# Substitutions in a nanobody against a Shimia CopC domain-containing protein

The starting design is a nanobody (VHH) of 114 residues, modelled against the strands and neighbouring loop and helix residues of a CopC domain-containing protein from Shimia. Every structure and binding outcome described here comes from computational prediction, not from measurement.

Target sequence: MKFLATILSGALLTAGAAGAQEFNCTFPKQGVNSWIRGQIIVKFDPATQTASVFDSLINQEFGAPIAAKVSTNNDKRLTVRWRLRNVQTRLGFAPSIDYTLSYLKQTGQANANAIAPLVDEPTRSPFSPGQYSAGGSCAPR

Starting design: QVQLVESGGGLVQVGGSLRLSCVVSGSVGLLYSMGWYRQAPGKRREMVADITVFGTATYAGSVKGRFTISRDNAKKTSYLQMNNVKPEDTGVYYCRLESDGDYWGQGTQVTVSS

Predicted complex (target, then binder):
Amino acid sequence: MKFLATILSGALLTAGAAGAQEFNCTFPKQGVNSWIRGQIIVKFDPATQTASVFDSLINQEFGAPIAAKVSTNNDKRLTVRWRLRNVQTRLGFAPSIDYTLSYLKQTGQANANAIAPLVDEPTRSPFSPGQYSAGGSCAPR
Amino acid sequence: QVQLVESGGGLVQVGGSLRLSCVVSGSVGLLYSMGWYRQAPGKRREMVADITVFGTATYAGSVKGRFTISRDNAKKTSYLQMNNVKPEDTGVYYCRLESDGDYWGQGTQVTVSS
């Protein structure tokens, strides 16, 4: 990338600031229509201990980030959770879908899980538990 | 197909103000970060300001306190309010969108005259 990418060092310097942090989380095996999308951006505000999330599905449904619950935040791990309702995708329809994203700060590794127990996926077995997972990584912006 | 269209450039006197706008159109998935870069003749393109969908703004030191970036998510538009402009602010200003890829506008000329 050009020298302008190194000028984004202002974003790198946010790692030392007490202000809000934004993490770019990627899940490379996830397709554009998956229930867990290939890119999920997480904002964490240490001053308020609050989080919000943004991905292409949230953008489709809301046009803006939504609040996420912080279930774990310590020196090793940040875990956030959110729920979407009445979600229509090319895969099917989910009346409710619960997401969990966990990020390991030391390694950058991330796992995302989604539980959609009443999901209607016409091309899937009717006995599917509506459970999805993806492995990936997060990096500070 | 994603398009970024800048507007609002032109001639402005030293100490004056100018507002740039960038509208994103087309099929775009993730409107994460919208920003402004500039390039003066004979110089490298440099970041001026950037704002994420969360509202987090970052500024180059040379413009902090004088320029303000904002965005309207419903209109897919970012704004750069340039106040107290200096000759050093002269250059071509490019809109940037960080999304499922990197997208750039065509640029708009800003010329600061004394």
């Amino acid at each position: 990338m050009k020298f302008l990418a190194t000028i984004l060092s202002g974003a790198l310097l946010t790692a030392g600031a007490a202000g809000a942090q934004e993490f770019n989380c990627t899940f490379p095996k996830q397709g554009v229509n998956s229930w867990i999308r290939g890119q999920i951006i997480v904002k964490f505000d240490p001053a308020t201990q609050t989080a919000s999330v943004f991905d292409s599905l949230i953008n489709q449904e809301f046009g803006a980030p939504i609040a996420a619950k912080v279930s774990t935040n310590n020196d090793k791990r940040l875990t956030v959770r959110w729920r979407l309702r009445n979600v229509q995708t090319r895969l099917g329809f989910a009346p409710s879908i619960d997401y969990t994203l966990s990020y390991l700060k030391q390694t950058g590794q991330a796992n995302a899980n989604a539980i959609a127990p009443l999901v209607d996926e016409p091309t899937r077995s009717p006995f599917s538990p509506g459970q999805y997972s993806a492995g990936g990584s997060c990096a500070p912006r | 197909q994603v398009q970024l269209v800048e507007s609002g450039g032109g001639l402005v006197q030293v100490g004056g103000s100018l507002r740039l706008s960038c509208v994103v159109s087309g099929s775009v998935g993730l409107l994460y970060s919208m920003g402004w870069y500039r390039q003066a003749p004979g110089k490298r393109r440099e970041m001026v300001a950037d704002i994420t969908v969360f509202g987090t703004a970052t500024y180059a030191g040379s413009v902090k306190g004088r320029f303000t970036i904002s965005r309207d998510n419903a209109k897919k538009t970012s704004y750069l309010q340039m106040n107290n402009v200096k000759p050093e602010d002269t250059g071509v200003y490019y809109c940037r969108l960080e999304s499922d890829g990197d997208y750039w506008g065509q640029g708009t000329q800003v010329t600061v005259s004394s």

Residues are numbered sequentially along each chain, without an antibody numbering scheme. Both chains happen to have a V53 and a F54.

In the binder's first recognition loop, CDR1, the backbone of G29 hydrogen-bonds to target N59, and L30 rests against target Q39, F54 and D55. Binder Y32 lies on target I41 and hydrogen-bonds to target E22 and R141. In CDR2, binder V53 meets target F54 and P65, while binder F54 sits among target E22, I41, K43, S52, V53 and P65. Target E22 also takes hydrogen bonds from binder T52 and T56. Target R141 forms a hydrogen bond with binder S33 and salt bridges with binder D50 and, in CDR3, E98.

Mutant 1. The substitution is G29→Y in CDR1, and its predicted consequence for complex formation is little or no difference. Tyrosine leans on target S56, but the backbone hydrogen bond to target N59 disappears, so the new contact may simply offset the old. The starting design is kept.

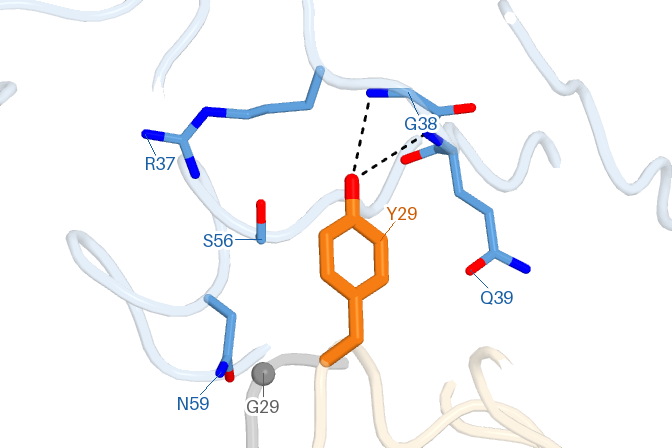
G29→Y near target Q39, S56 and N59, with the old side chain in gray, the new in orange and target residues in blue. The close-ups each come from a single predicted structure, whose polar contacts are dashed; some don't hold up in repeat predictions, and the text doesn't count them.

Mutant 2. As a result of F54→I in CDR2, predicted affinity decreases sharply. The phenylalanine lay across a patch that includes target I41, K43 and P65, and the mutant cannot be placed reliably on the target. A shorter, branched side chain probably cannot cover the same surface as a flat ring. Phenylalanine stays.

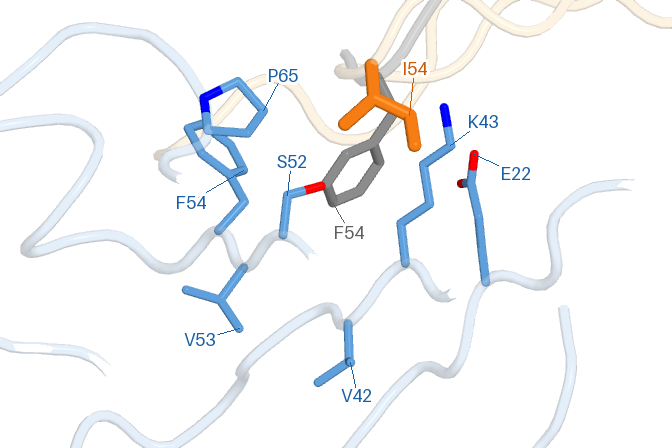
F54→I laid onto the earlier design's pose, among target E22, K43, S52, F54 and P65.

Mutant 3. With Y32→K and T56→E together, interaction with the target is predicted to be strongly disfavoured. Both original residues hydrogen-bonded to target E22, and no dependable arrangement of the complex emerges without them. Lysine may be repelled by target R141 and glutamate by target E22, although their effects cannot be separated. Neither is kept.

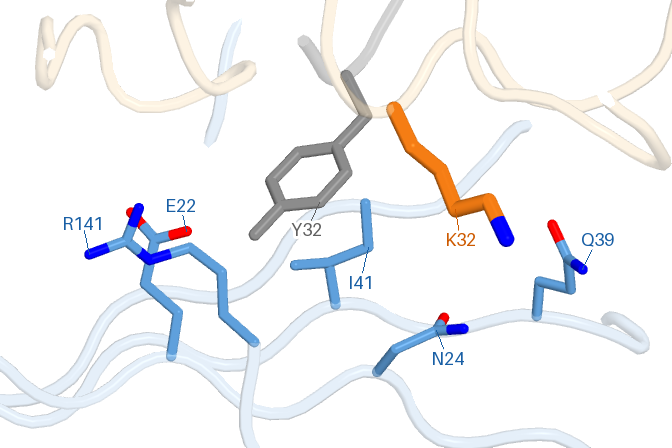
Y32→K with target E22, N24, Q39, I41 and R141.

Mutant 4. Relative to the best design so far, L30→N and T52→S make the nanobody a poorer predicted binder, with an uncertain position on the target. Asparagine puts a polar group where leucine met target F54, and serine lacks the methyl group of a threonine that lay against target E22 and R141. Either could loosen the fit, and the starting design stands.

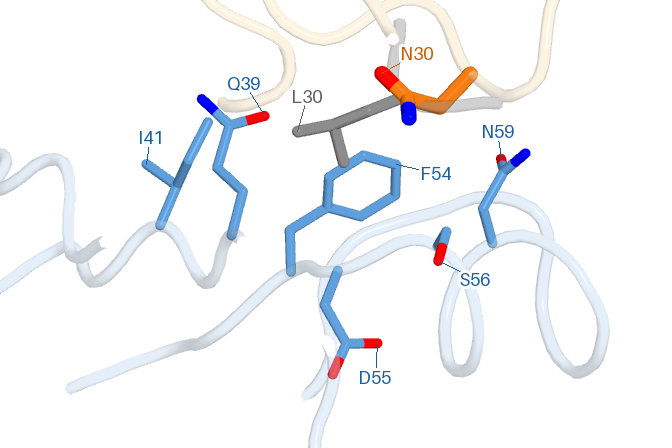
L30→N with target Q39, I41, F54 and D55.

Mutant 5. With L30→M and E98→L, the binder appears in the model to bind more tightly. Methionine keeps leucine's contacts and also reaches target I41 and N59, as suits a longer, flexible side chain. Binder L98 gives up the salt bridge to target R141 and finds no lasting partner. That arginine gains a hydrogen bond with binder T58 and no longer rests against binder Y32. Wider coverage at position 30 may explain the gain, but neither substitution is tested alone. Both are carried forward.

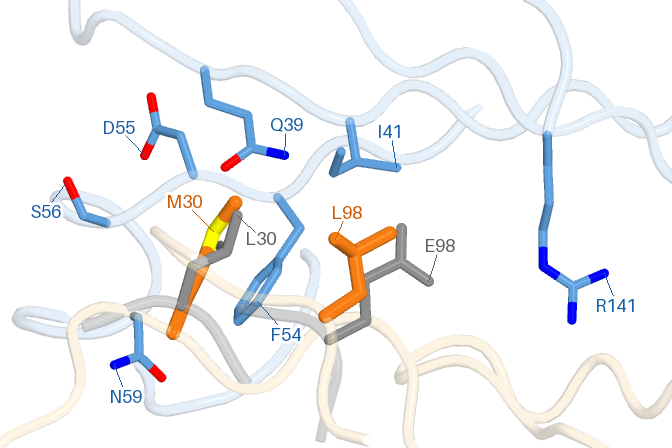
L30→M and E98→L with target Q39, I41, F54, N59 and R141.

Mutant 6. If L31→N and T52→S were made, binding would be expected to suffer severely. Binder L31 only grazes target F54, whereas binder T52 hydrogen-bonds to target E22 and lies against target R141. The mutant has no trustworthy placement. T52→S has now appeared in two losses, but always with another substitution, so its share is unknown. The pair is dropped.

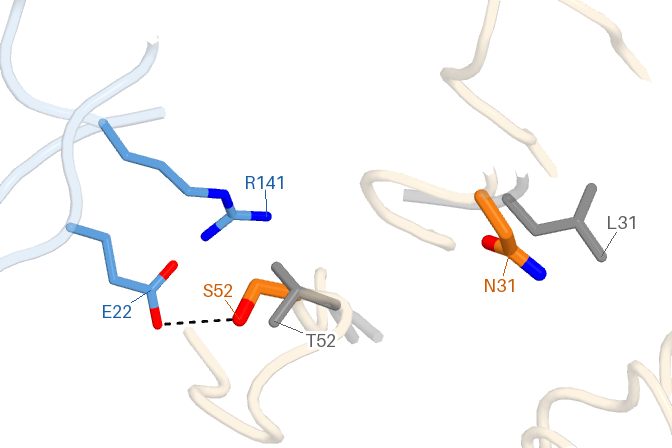
T52→S and L31→N with target E22 and R141.

Mutant 7. The substitutions are M30→F and Y32→W, and their computed consequence for complex formation is a gain. Phenylalanine retains methionine's contacts and adds target S56. Tryptophan preserves the hydrogen bond to target E22 and the contact with I41, while extending over target N24 and R141. Elsewhere, binder F54 picks up contact with target V53 and F54, the backbone of binder S99 hydrogen-bonds to target Q39, and binder T58 loses its bond to target R141. The larger rings plausibly cover this face more fully, with the indole NH still able to serve as a donor. Both join the best design so far.

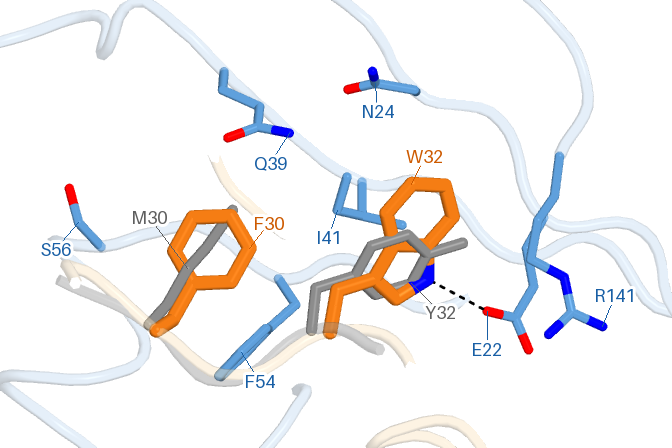
M30→F and Y32→W with target E22, N24, I41, F54, S56 and R141.

Mutant 8. As a result of F54→Y, predicted affinity falls steeply, and no reliable complex is found. The only addition is a hydroxyl at the tip of the ring. The site bounded by target I41, K43, V53 and P65 may lack room or a hydrogen-bond partner in that particular direction. Phenylalanine is retained.

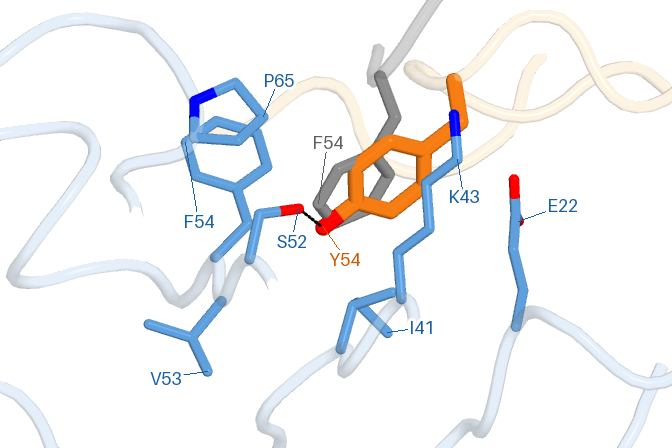
F54→Y among target E22, I41, K43, V53 and P65.

Mutant 9. In the mutant carrying F30→L and L31→P, interaction is predicted to be heavily disfavoured, and the binder's placement is unresolved. Leucine removes a ring that reached from target I41 to the helix at S56 and N59. Yet leucine was compatible with the starting complex, which casts suspicion on proline, whose restricted backbone could distort CDR1. That remains an inference, and neither substitution is kept.

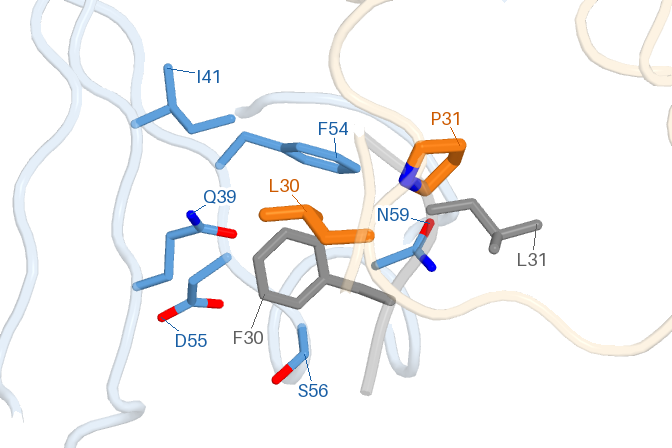
F30→L and L31→P with target I41, F54, S56 and N59.

Mutant 10. Compared with the best design so far, S33→G and S99→R give a much poorer predicted binder with no well-defined position. Binder S33 makes only light contact with target R141 at this stage, and binder S99 bonds to target Q39 through its backbone. Glycine might loosen CDR1, or the bulky, positive arginine might fit badly, but the contacts do not settle the cause. Both serines stay.

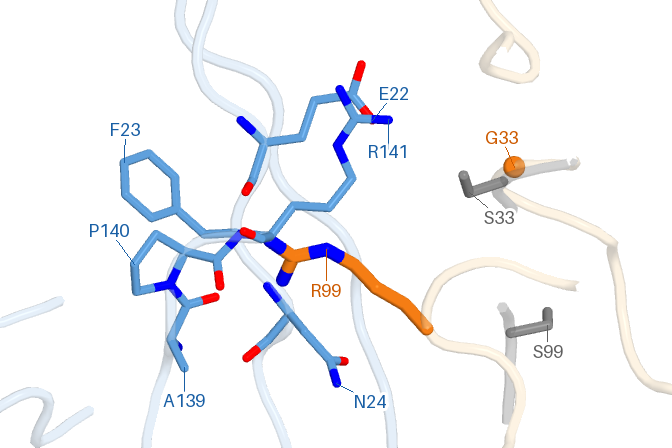
S99→R and S33→G laid onto the earlier design's pose, with target E22, N24, P140 and R141.

Mutant 11. With G29→A, the binder is predicted to hold the target more tightly. The backbone hydrogen bond to target N59 persists and no new contact appears, so the contacts do not explain the gain. Alanine is less flexible than glycine and may steady the loop while remaining small enough to keep the bond that tyrosine lost. A29 is carried forward.

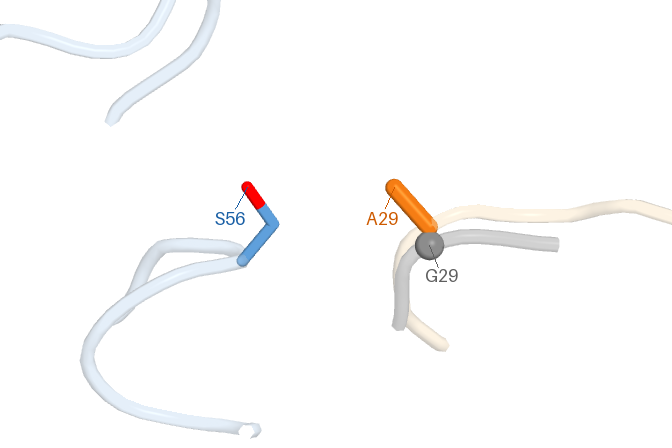
G29→A beside target S56.

Mutant 12. If F54→L and D100→V were made, binding would be expected to be badly compromised. No convincing arrangement of the complex emerges. Binder D100 only brushes target Q39, whereas binder F54 is extensively engaged, so the missing ring is the likelier cause. Hydrophobicity alone may be insufficient there, although valine could also contribute to the loss. Neither is adopted.

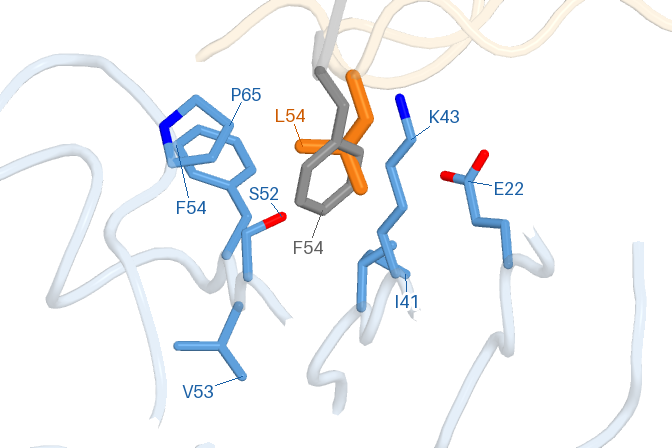
F54→L among target I41, K43, S52, F54 and P65.

Mutant 13. For D50→Y with F54→E, the predicted consequence for complex formation is a large loss, leaving no dependable placement. Tyrosine cannot make aspartate's salt bridge to target R141. Glutamate brings a negative charge to a partly nonpolar patch beside target E22. Either could be damaging, and both are discarded.

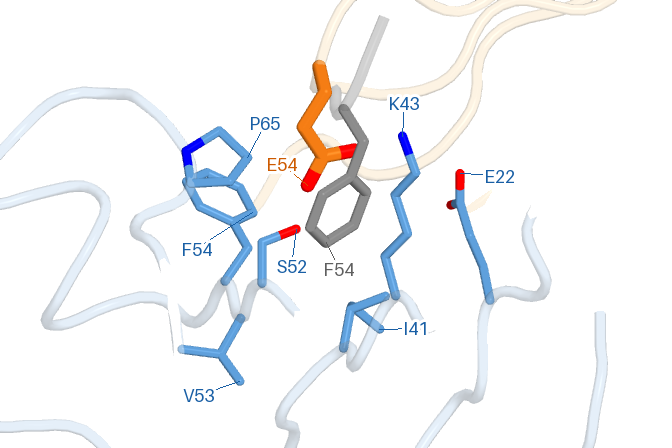
F54→E laid onto the earlier design's pose, among target E22, I41, K43 and P65.

Mutant 14. As a result of A29→N and F54→I, computed affinity decreases greatly. The binder cannot be positioned with confidence, so the fate of the backbone bond to target N59 is unknown. F54→I alone caused a large loss in the starting design and may suffice here, which leaves little to conclude about asparagine. The best design so far is unchanged.

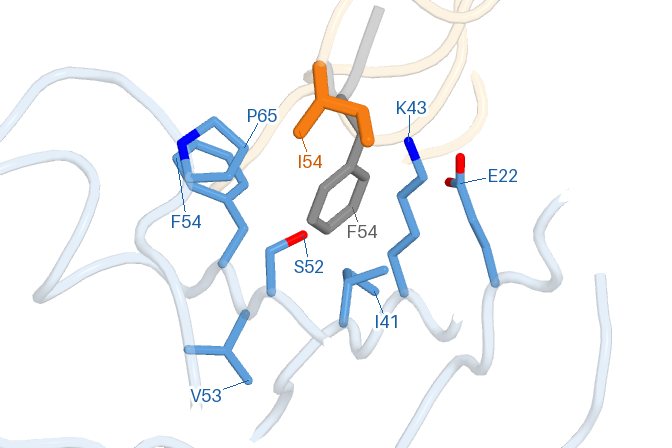
F54→I among target E22, I41, K43, V53 and P65.

Mutant 15. Under L31→S, interaction with the target is predicted to be strongly disfavoured. Serine, like leucine, hardly reaches target F54, but the effects spread. Binder W32 loses its hydrogen bond to target E22, binder F54 loses contact with target F54, and binder S99 loses its backbone bond to target Q39. Leucine probably supports the loop shape that presents other residues to the target, which would also fit the losses involving asparagine and proline here. L31 stays.

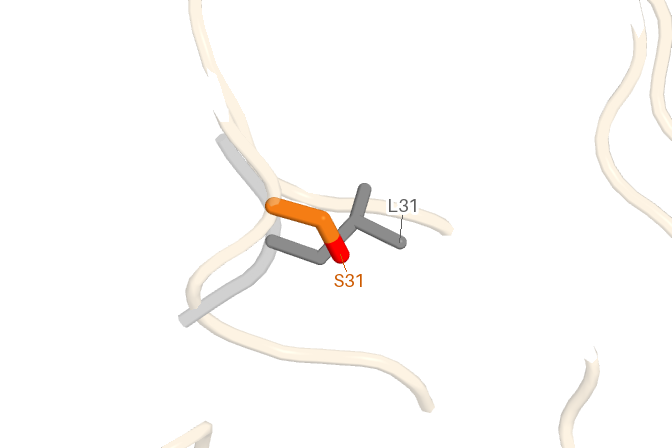
L31→S, with no target residue close enough to be drawn.

Mutant 16. Relative to the best design so far, F30→G and W32→F make a poorer predicted binder. Glycine only skims target F54 and N59. The binder shifts, and F32, which cannot hydrogen-bond to target E22 as tryptophan did, settles on target Q39, I41, F54 and D55, previously covered by F30. New contacts form, including binder F54 with target V42 and binder T58 with target R141, but binder S33 and S99 lose their hydrogen bonds to the target. One ring seems to compensate only partly for two, and the pair is not kept.

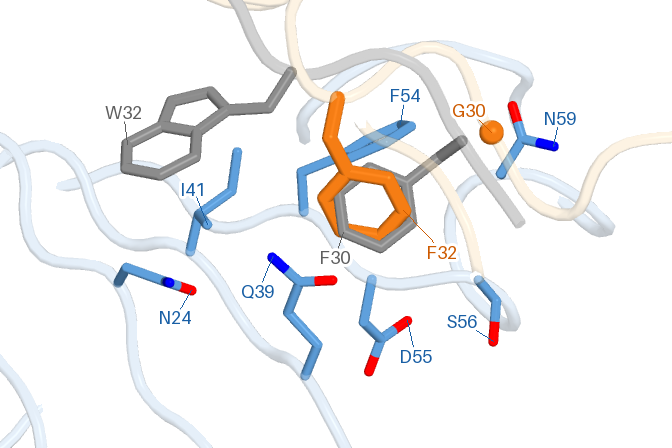
W32→F and F30→G with target N24, Q39, I41, F54, D55 and N59.

Mutant 17. With V53→I and F54→W, the binder appears in the model to bind less tightly. Both positions keep their partners, tryptophan adds a hydrogen bond to target S52, and binder D100 gains a backbone bond to target Q39. The contacts therefore do not explain the loss, though the larger side chains may fit with some strain. Neither is carried forward.

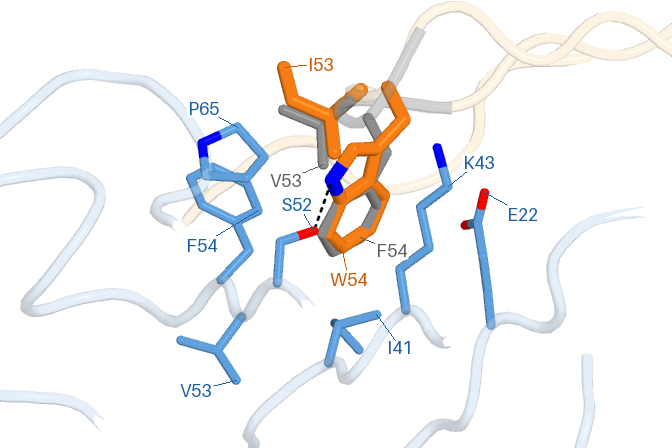
F54→W and V53→I among target I41, K43, S52, F54 and P65.

The best design overall is mutant 11, which differs from the start by G29→A, L30→F, Y32→W and E98→L. It is predicted to bind far better than the starting design, and its interface is modelled with confidence.

Final design: QVQLVESGGGLVQVGGSLRLSCVVSGSVAFLWSMGWYRQAPGKRREMVADITVFGTATYAGSVKGRFTISRDNAKKTSYLQMNNVKPEDTGVYYCRLLSDGDYWGQGTQVTVSS

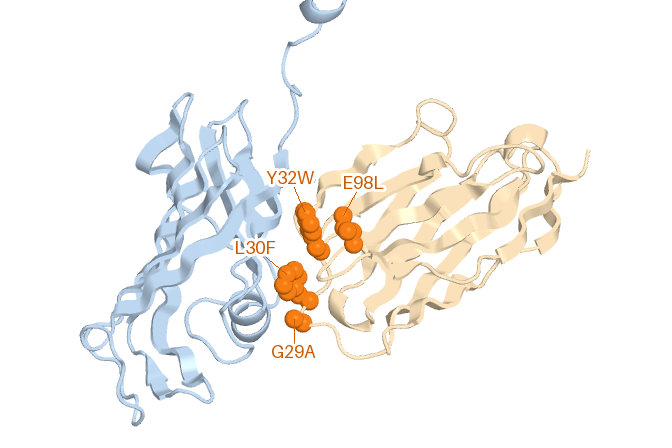
The whole final complex, with the target in pale blue, the binder in pale orange and side chains that differ from the start as orange spheres.

For this target, the predictions favour aromatic side chains at binder positions 30, 32 and 54, gathered around target I41. Phenylalanine at 30 reaches from the strands to the helix, and tryptophan at 32 combines a broad surface with a hydrogen bond to target E22, although these two gained as a pair. At 54, phenylalanine is preferred to everything tried. Isoleucine and tyrosine each cause large predicted losses alone, and mutants containing leucine, glutamate or tryptophan also fall behind.

Around these rings, the predictions favour a small alanine at binder position 29 and leucine at 31, which matters despite scarcely meeting the target. The best design also keeps a nonpolar V53 against target F54 and P65, the hydroxyls of T52 and T56 for target E22, and D50 and S33 for target R141. The salt bridge from binder E98 can be spared, at least alongside a change at position 30. The changes to avoid are replacing binder F54 or L31, stripping ring surface from CDR1 and, more tentatively, placing like charges beside target E22 or R141.